Single-residue changes in a minibinder against a DUF1492 domain-containing protein

The target is a DUF1492 domain-containing protein, represented by the sequence: MTKKELQRIYLLDLRISADIKELEKLNSLKYSIRSPSDFGEKVQSSVRNDNDLIEKIVDLETKINRNISELINLREDYKKKISDVDEEYGILLNLRYIQCLKWHEIAKIMHRSVEMIYKMHGKALNLIKDL

The starting design is a 70-residue minibinder with the sequence: MNSVIISYLGRYLAQPEASPRRKKFARRVHDALRRGENPSPKDIYAAFKYAFAYLPDGPAAEARSEAAEQ

The two are predicted to dock like this:
Amino acid sequence: MTKKELQRIYLLDLRISADIKELEKLNSLKYSIRSPSDFGEKVQSSVRNDNDLIEKIVDLETKINRNISELINLREDYKKKISDVDEEYGILLNLRYIQCLKWHEIAKIMHRSVEMIYKMHGKALNLIKDL
Amino acid sequence: MNSVIISYLGRYLAQPEASPRRKKFARRVHDALRRGENPSPKDIYAAFKYAFAYLPDGPAAEARSEAAEQ
Repeated sequence: MTKKELQRIYLLDLRISADIKELEKLNSLKYSIRSPSDFGEKVQSSVRNDNDLIEKIVDLETKINRNISELINLREDYKKKISDVDEEYGILLNLRYIQCLKWHEIAKIMHRSVEMIYKMHGKALNLIKDL
Repeated sequence: MNSVIISYLGRYLAQPEASPRRKKFARRVHDALRRGENPSPKDIYAAFKYAFAYLPDGPAAEARSEAAEQ
């Protein structure tokens, strides 16, 4: 198991979070461009923009749901692989790559300095590289 | 697609010791997905995160769950 494989979970989780934020913005635009005008000034119609925006929203929702499903599958695979790692190193790998925490958050939870967490991380990667 | 998410949430909902509040939220999302409705992806992701925090492979998930609640 490589660092690249572990990073894939972390990066996928970040992508899902970012896409949800984008989706919230698109949904806000949907409410903003919902035209109230029945008095028919033929100004630039928002109807065509509504269809494009709705299609973009649906595409993004589909992408998010697909990525959540992939994240579930990847995390289940990684759980099996890292369950054999020594308990403290297994905790660090779970916090970093399964829970997707930042290094300083991991240091706080594990009651270690960030520098020590970096050293432990390097050792943890060596323990799993042949798995 | 939604079948993977539905199955995962179902595993969480089957856990008798999981938080009742988190399970109530996750059940609403799970049931909506099973009915063919489209709950928001934000809610799906939140329900997934609750399930993941509880369905742990090891102590790290428990430690994170405790830290987040304090």

All structures and all shifts in binding described here are computational predictions, and none has been confirmed by measurement.

Each mutant is made from, and compared with, the best design so far, called the template. The first, Y45N, alters binder helix 3, where Tyr45 hydrogen-bonds to target Asp13 and Ser17 and lies against Ile16, Ile20 and Ile68. This mutant is expected to bind far more weakly than the template. It cannot be placed reliably on the target, but a short, polar asparagine is unlikely to cover the isoleucines as a ring does.

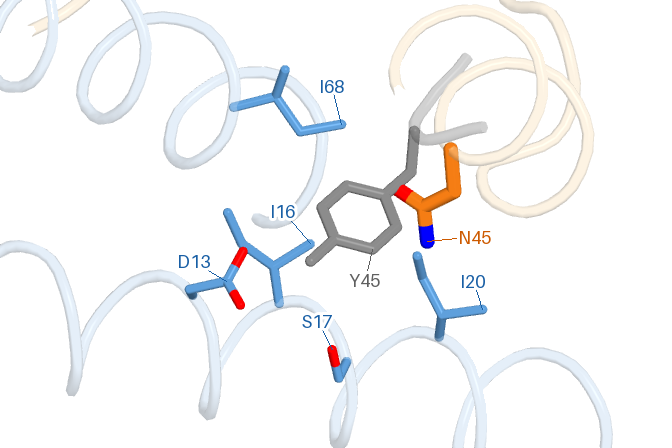
Y45N laid onto the template's pose, with the old side chain in gray, the new one in orange, and target Asp13, Ile16, Ser17, Ile20 and Ile68 in blue. Throughout, dashed lines are the polar contacts of just the one model drawn; the description keeps to bonds found in a majority of the models.

The Y45K mutant, which puts lysine in place of the same tyrosine near target Asp13, is assessed next, and its predicted binding is weaker than the template's. No dependable bound structure emerges. Lysine could in principle pair with the aspartate, but its flexible chain is probably a poor substitute for a broad aromatic face.

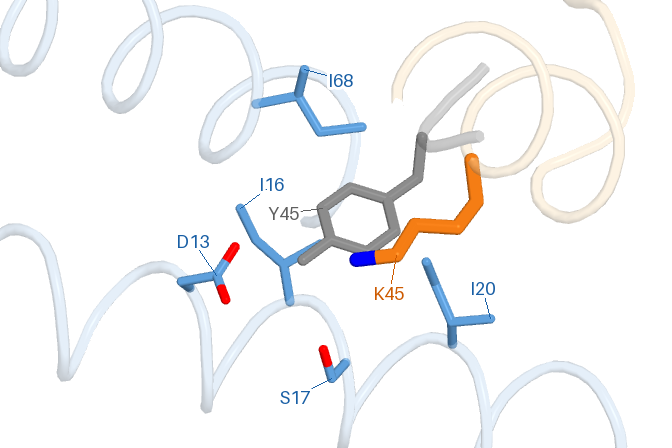
Y45K laid onto the template's pose, beside target Asp13, Ile16, Ser17, Ile20 and Ile68.

If we introduce Y45I, offering the target's isoleucines an aliphatic partner instead of the ring, we expect much looser binding. The position of the binder is again uncertain. Hydrophobicity alone appears insufficient, perhaps because a β-branched side chain lacks the reach and flat shape of tyrosine.

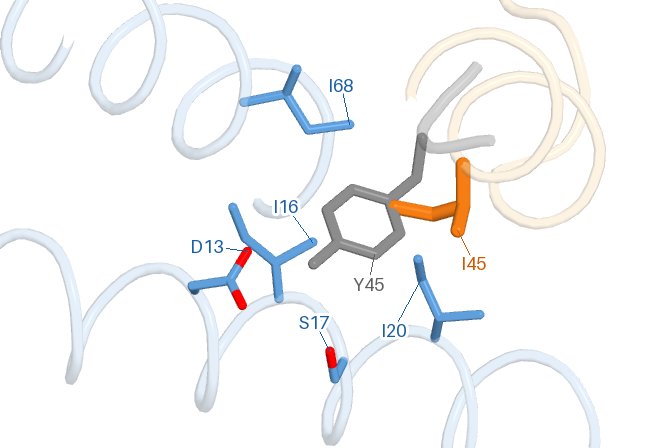
Y45I superimposed on the template's pose, with target Asp13, Ile16, Ser17, Ile20 and Ile68.

Y45T retains a hydroxyl group at the position that hydrogen-bonds to target Asp13 and Ser17. The mutant is predicted to bind far more weakly than the template, and its contacts cannot be assigned with confidence. Threonine holds its hydroxyl close to the backbone and probably cannot span the same distance. The starting design remains the template.

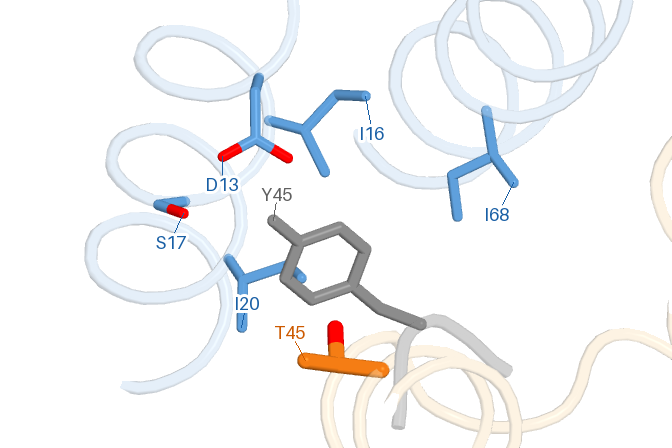
Y45T laid onto the template's pose, near target Asp13, Ile16, Ser17, Ile20 and Ile68.

Further along binder helix 3, P56D replaces a proline that only grazes target Lys79. Here the computed binding is far stronger than that of the template. Asp56 hydrogen-bonds to target Asn94, while binder Ile44 gains contact with target Ile68 and binder Ile5 moves from target Asn65 to Ser69. The new polar contact may explain the gain, as may relief of proline's constraint on the backbone. P56D is carried forward.

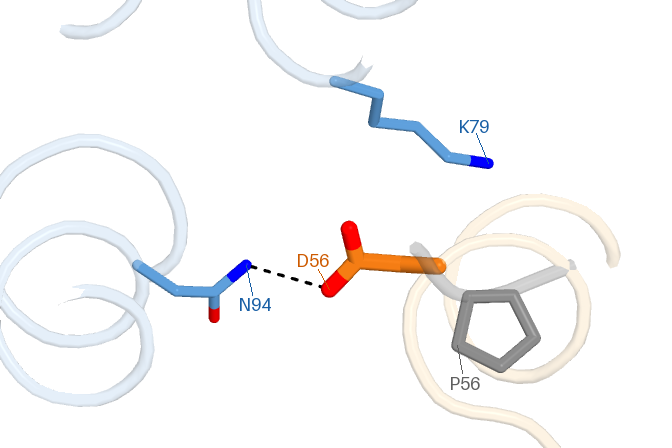
P56D with target Lys79 and Asn94.

In binder helix 1, Tyr8 rests against target Ile72. If we introduce Y8L, the prediction is much looser binding. Leucine still meets Ile72, but binder Ile5 loses target Ser69, and the backbone hydrogen bond between binder Leu55 and target Lys79 disappears. Losses so far apart suggest that the ring helps to seat the binder as a whole.

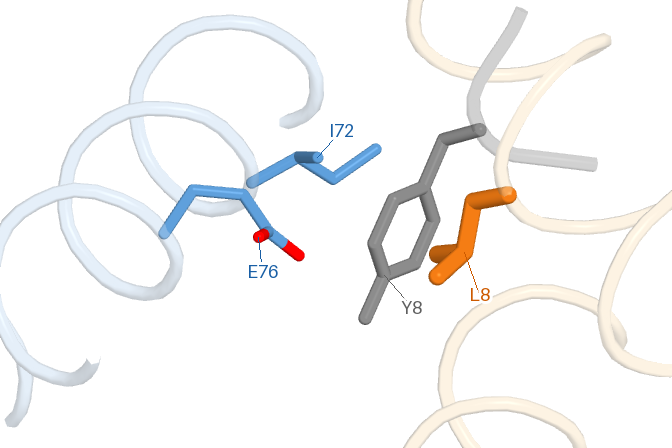
Y8L with target Ile72 and Glu76.

Y45F removes only the hydroxyl through which binder Tyr45 engages target Asp13 and Ser17. This mutant is expected to bind on par with the template. Phe45 gives up the hydrogen bonds but still covers target Ile16, Ile20 and Ile68. Together with the earlier changes here, this implies that the aromatic ring supplies most of the position's contribution. The template keeps tyrosine.

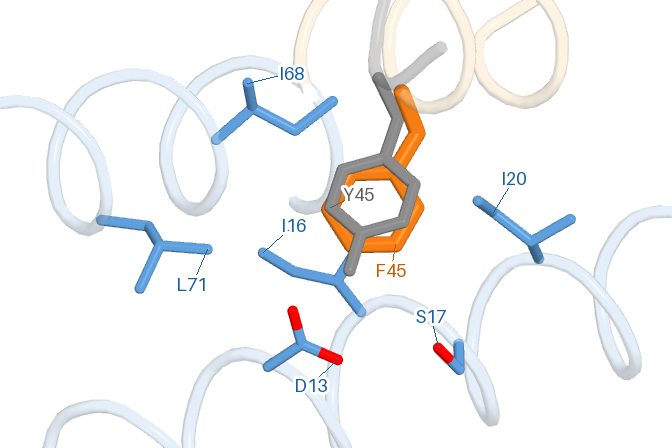
Y45F among target Asp13, Ile16, Ser17, Ile20, Ile68 and Leu71.

P41L concerns a proline of binder helix 3 that fits against target Leu23, Glu61 and Ile64. The binding of this mutant, as modelled, is far weaker than that of the template. No trustworthy arrangement of the complex is obtained, so the cause is unclear, although branched leucine may fit poorly where the compact proline ring sits.

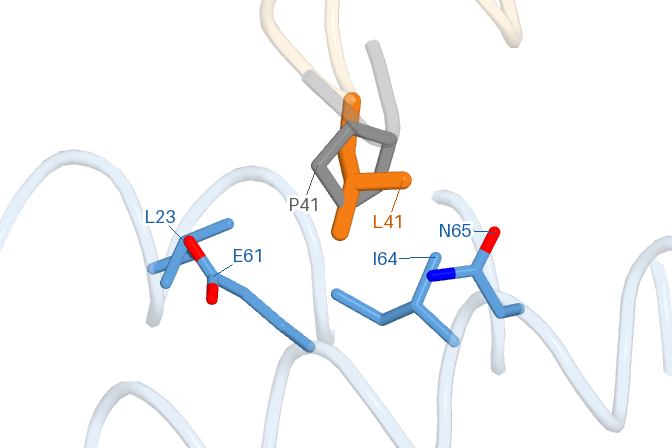
P41L with target Leu23, Glu61, Ile64 and Asn65.

If we introduce Y8Q, exchanging the ring over target Ile72 for a polar amide, we expect looser binding. Gln8 leaves Ile72 and merely brushes target Glu76. Binder Val4 and Ile5 both lose target Ser69, and binder Leu55 again loses its hydrogen bond to target Lys79. Like leucine, glutamine seems unable to hold the binder as tyrosine does, though the contacts do not explain why it costs less.

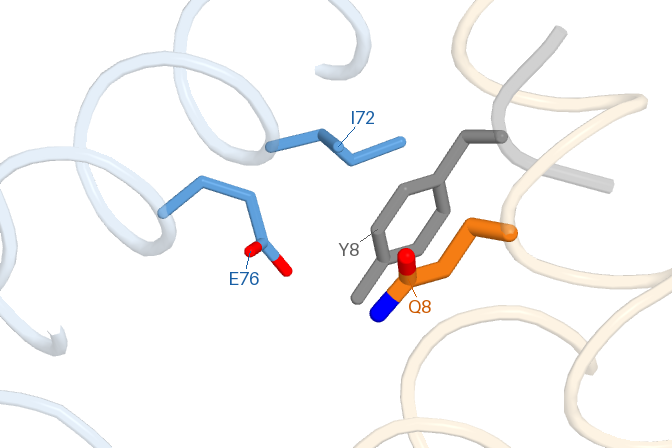
Y8Q beside target Ile72 and Glu76.

V4L enlarges a residue of binder helix 1 that touches target Ser69, Ile72 and Asn73. The mutant is predicted to show weaker binding than the template. Leu4 keeps Ser69 and Ile72 but not Asn73, and the links from binder Ile5 to target Ser69 and from binder Leu55 to target Lys79 are lost. The longer side chain may keep the helix from settling as closely.

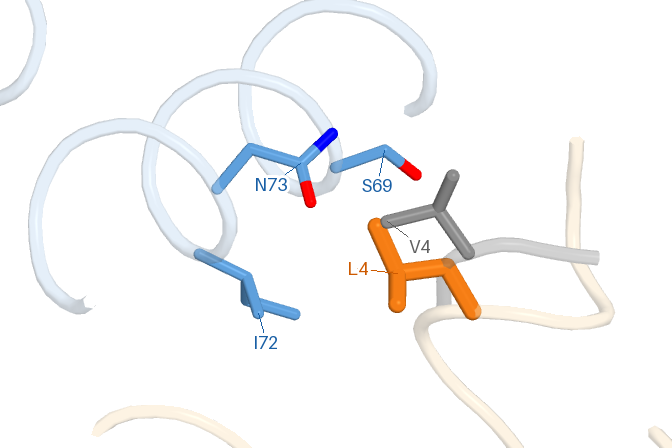
V4L with target Ser69, Ile72 and Asn73.

Next is P41Y, which substitutes an aromatic residue for the proline facing target Leu23, Glu61 and Ile64. Its predicted binding is on par with the template's. Tyr41 retains those partners, reaches target Ile20 and hydrogen-bonds to target Asn65, and the binder shifts. Its Phe52 gains contact with target Leu71 and a backbone hydrogen bond to Arg75, whereas its Val4, Ile5 and Lys42 lose target Ile72, Ser69 and Ile20, respectively. Tyrosine, unlike leucine, apparently adds enough to offset the disturbance. Pro41 is retained.

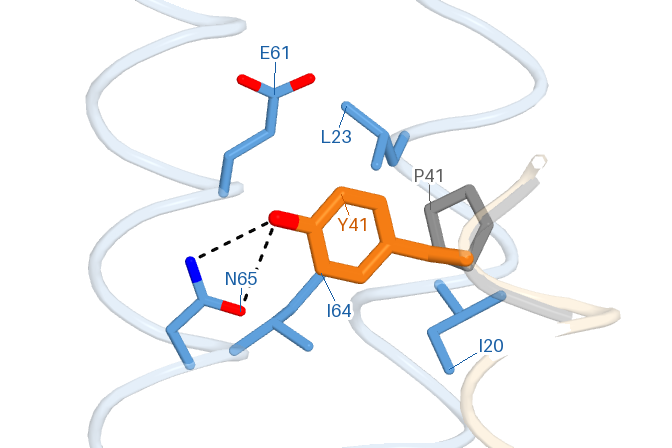
P41Y, with the template laid onto the mutant's pose, near target Ile20, Leu23, Glu61, Ile64 and Asn65.

Phe48, in binder helix 3, contacts target Ile68, Leu71, Ile72 and Arg75. If we introduce F48V, the modelled binding becomes tighter. Val48 touches only Ile68 and Ile72, but binder Phe52 now settles against target Leu71 and Ile72, leaving Ile98. Binder Asp56 trades its hydrogen bond to target Asn94 for a salt bridge with Arg75, and binder Leu55 loses its bond to target Lys79. The smaller residue plausibly makes room for its neighbors to fit the target helix better. F48V joins P56D in the template.

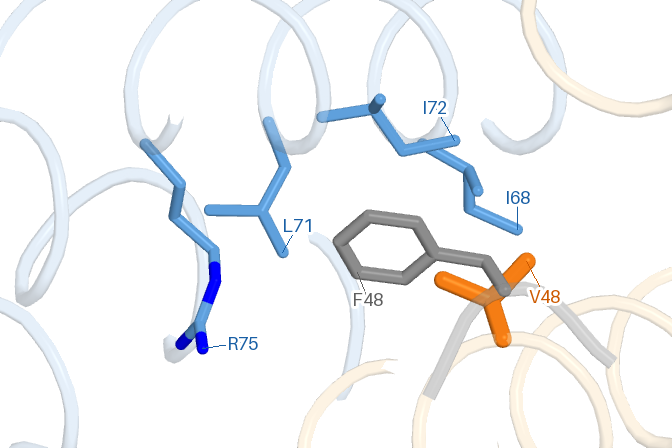
F48V against target Ile68, Leu71, Ile72 and Arg75.

N2Q lengthens an amide in binder helix 1 that has only marginal contact with target Asn65. The mutant is expected to bind about as well as the template. Gln2 makes an equally faint contact with target Ser69, which suggests a peripheral position, and the change is not kept.

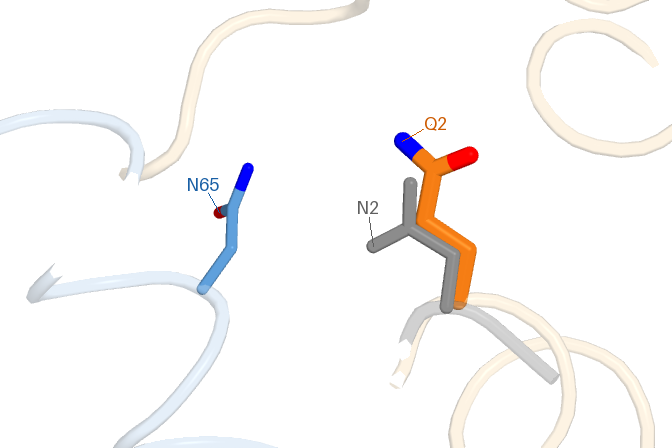
N2Q near target Asn65.

I5T places a smaller, polar residue where binder Ile5 leans on target Ile68. When this mutant is assessed, its computed binding is level with the template's. Thr5 hydrogen-bonds to target Ser69 and touches Ile72, so the new interactions probably compensate for the hydrophobic contact given up. Ile5 stays.

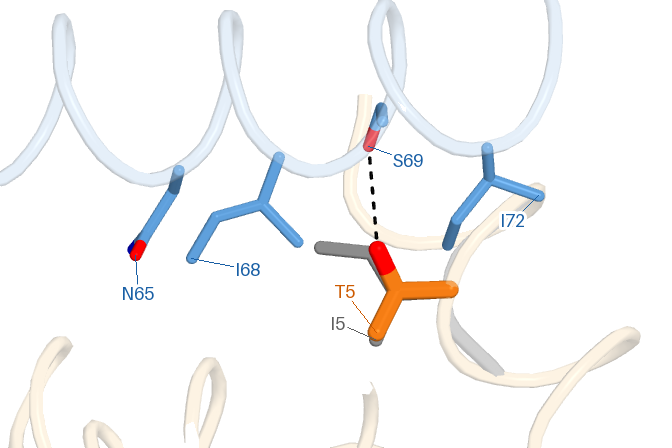
I5T with target Asn65, Ile68, Ser69 and Ile72.

Asp57, in binder helix 3, forms a salt bridge with target Arg75 and contacts Gln99. If we introduce D57G, we expect tighter binding. Gly57 only skims Gln99, but binder Tyr8 gains contact with target Glu76, and binder Tyr45 gains a hydrogen bond to the backbone of target Asp13. Binder Arg11 also approaches the like-charged target Lys79. With binder Asp56 already paired to Arg75, the adjacent carboxylate may be dispensable, and glycine may let the backbone adjust. D57G is carried forward.

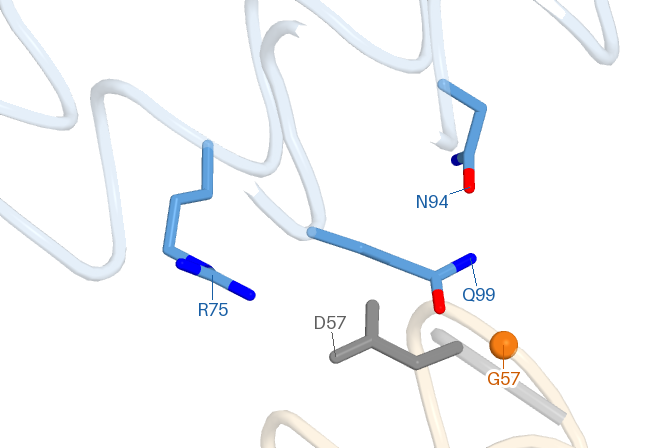
D57G with target Arg75, Asn94 and Gln99.

L55M alters a residue of binder helix 3 whose link to the target is a backbone hydrogen bond with Lys79. The mutant is predicted to match the template in binding. Met55 preserves that bond, as befits an interaction that needs no particular side chain. Binder Tyr45 picks up a hydrogen bond to target Ser17 and binder Arg11 moves away from Lys79, without evident net benefit. The template is unchanged.

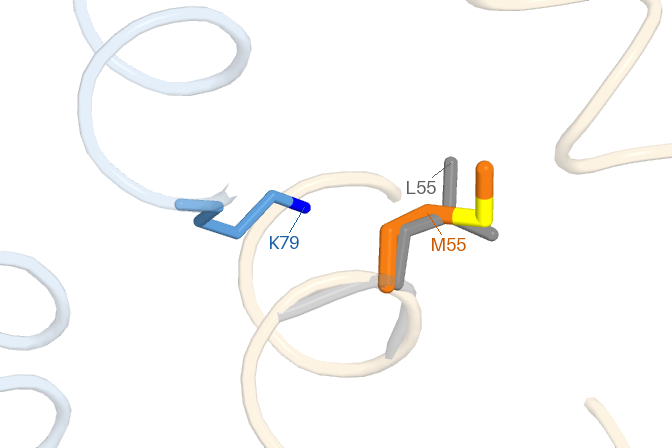
L55M beside target Lys79.

K42Y replaces a lysine of binder helix 3 that lies along target Ile20 and forms a salt bridge with Glu24. The binding predicted for this mutant is comparable to the template's. Tyr42 keeps Ile20 without the salt bridge, and binder Ile44 loses target Ile68. The charge pair thus seems to add little, or the ring makes up for it. The change is not adopted.

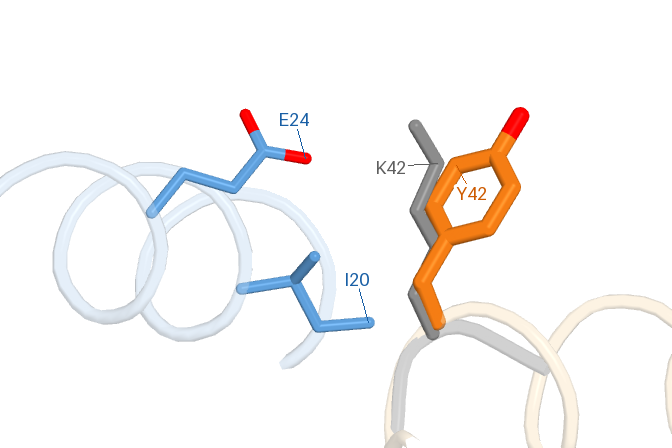
K42Y with target Ile20 and Glu24.

Met1, in the binder's N-terminal loop, makes a backbone hydrogen bond to target Ser69. If we introduce M1S, binding is predicted to hold steady. Ser1 forms the same bond, so the methionine side chain appears to contribute little, and the template stays as it is.

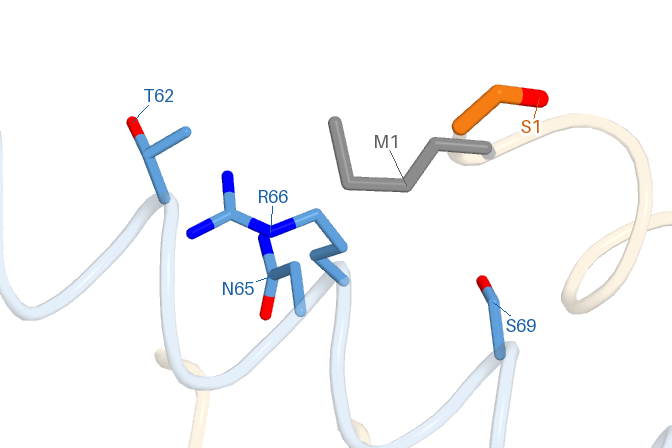
M1S near target Thr62, Asn65, Arg66 and Ser69.

The best design overall is P56D+F48V+D57G, which is predicted to bind far more strongly than the starting design and has a confidently modelled interface. Its sequence is: MNSVIISYLGRYLAQPEASPRRKKFARRVHDALRRGENPSPKDIYAAVKYAFAYLDGGPAAEARSEAAEQ

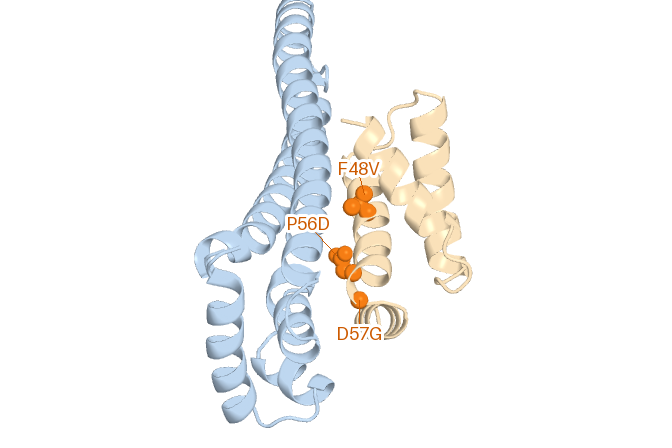
The final complex, with the target in pale blue, the binder in pale orange, and the changes P56D+F48V+D57G as orange spheres.

The predictions favor a binder that covers the target's hydrophobic surface, formed by Ile16, Ile20, Leu23, Ile64, Ile68, Leu71 and Ile72, with side chains of closely matched shape. On binder helix 3, position 45 calls for an aromatic ring, either tyrosine or phenylalanine. Position 41 accepts proline or, with a shift in pose, tyrosine. Position 48 does better with valine than phenylalanine, apparently leaving room for binder Phe52. On binder helix 1, tyrosine at position 8 and valine at position 4 are the preferred partners for target Ile72.

Near target Arg75, Lys79 and Asn94, the predictions favor aspartate at binder position 56, followed by glycine. In the final model this aspartate forms salt bridges with both basic residues and a backbone hydrogen bond with the asparagine. Binder Arg11 pairs with target Glu76, and binder Arg64 meets target Gln99 and Ile109, although neither arginine is tested by a change, nor is Phe52. Binder positions 1, 2, 5, 42 and 55 tolerate the changes tried without gaining from them. The changes to avoid, by these predictions, are loss of the ring at binder position 8 or 45 and leucine at position 4 or 41.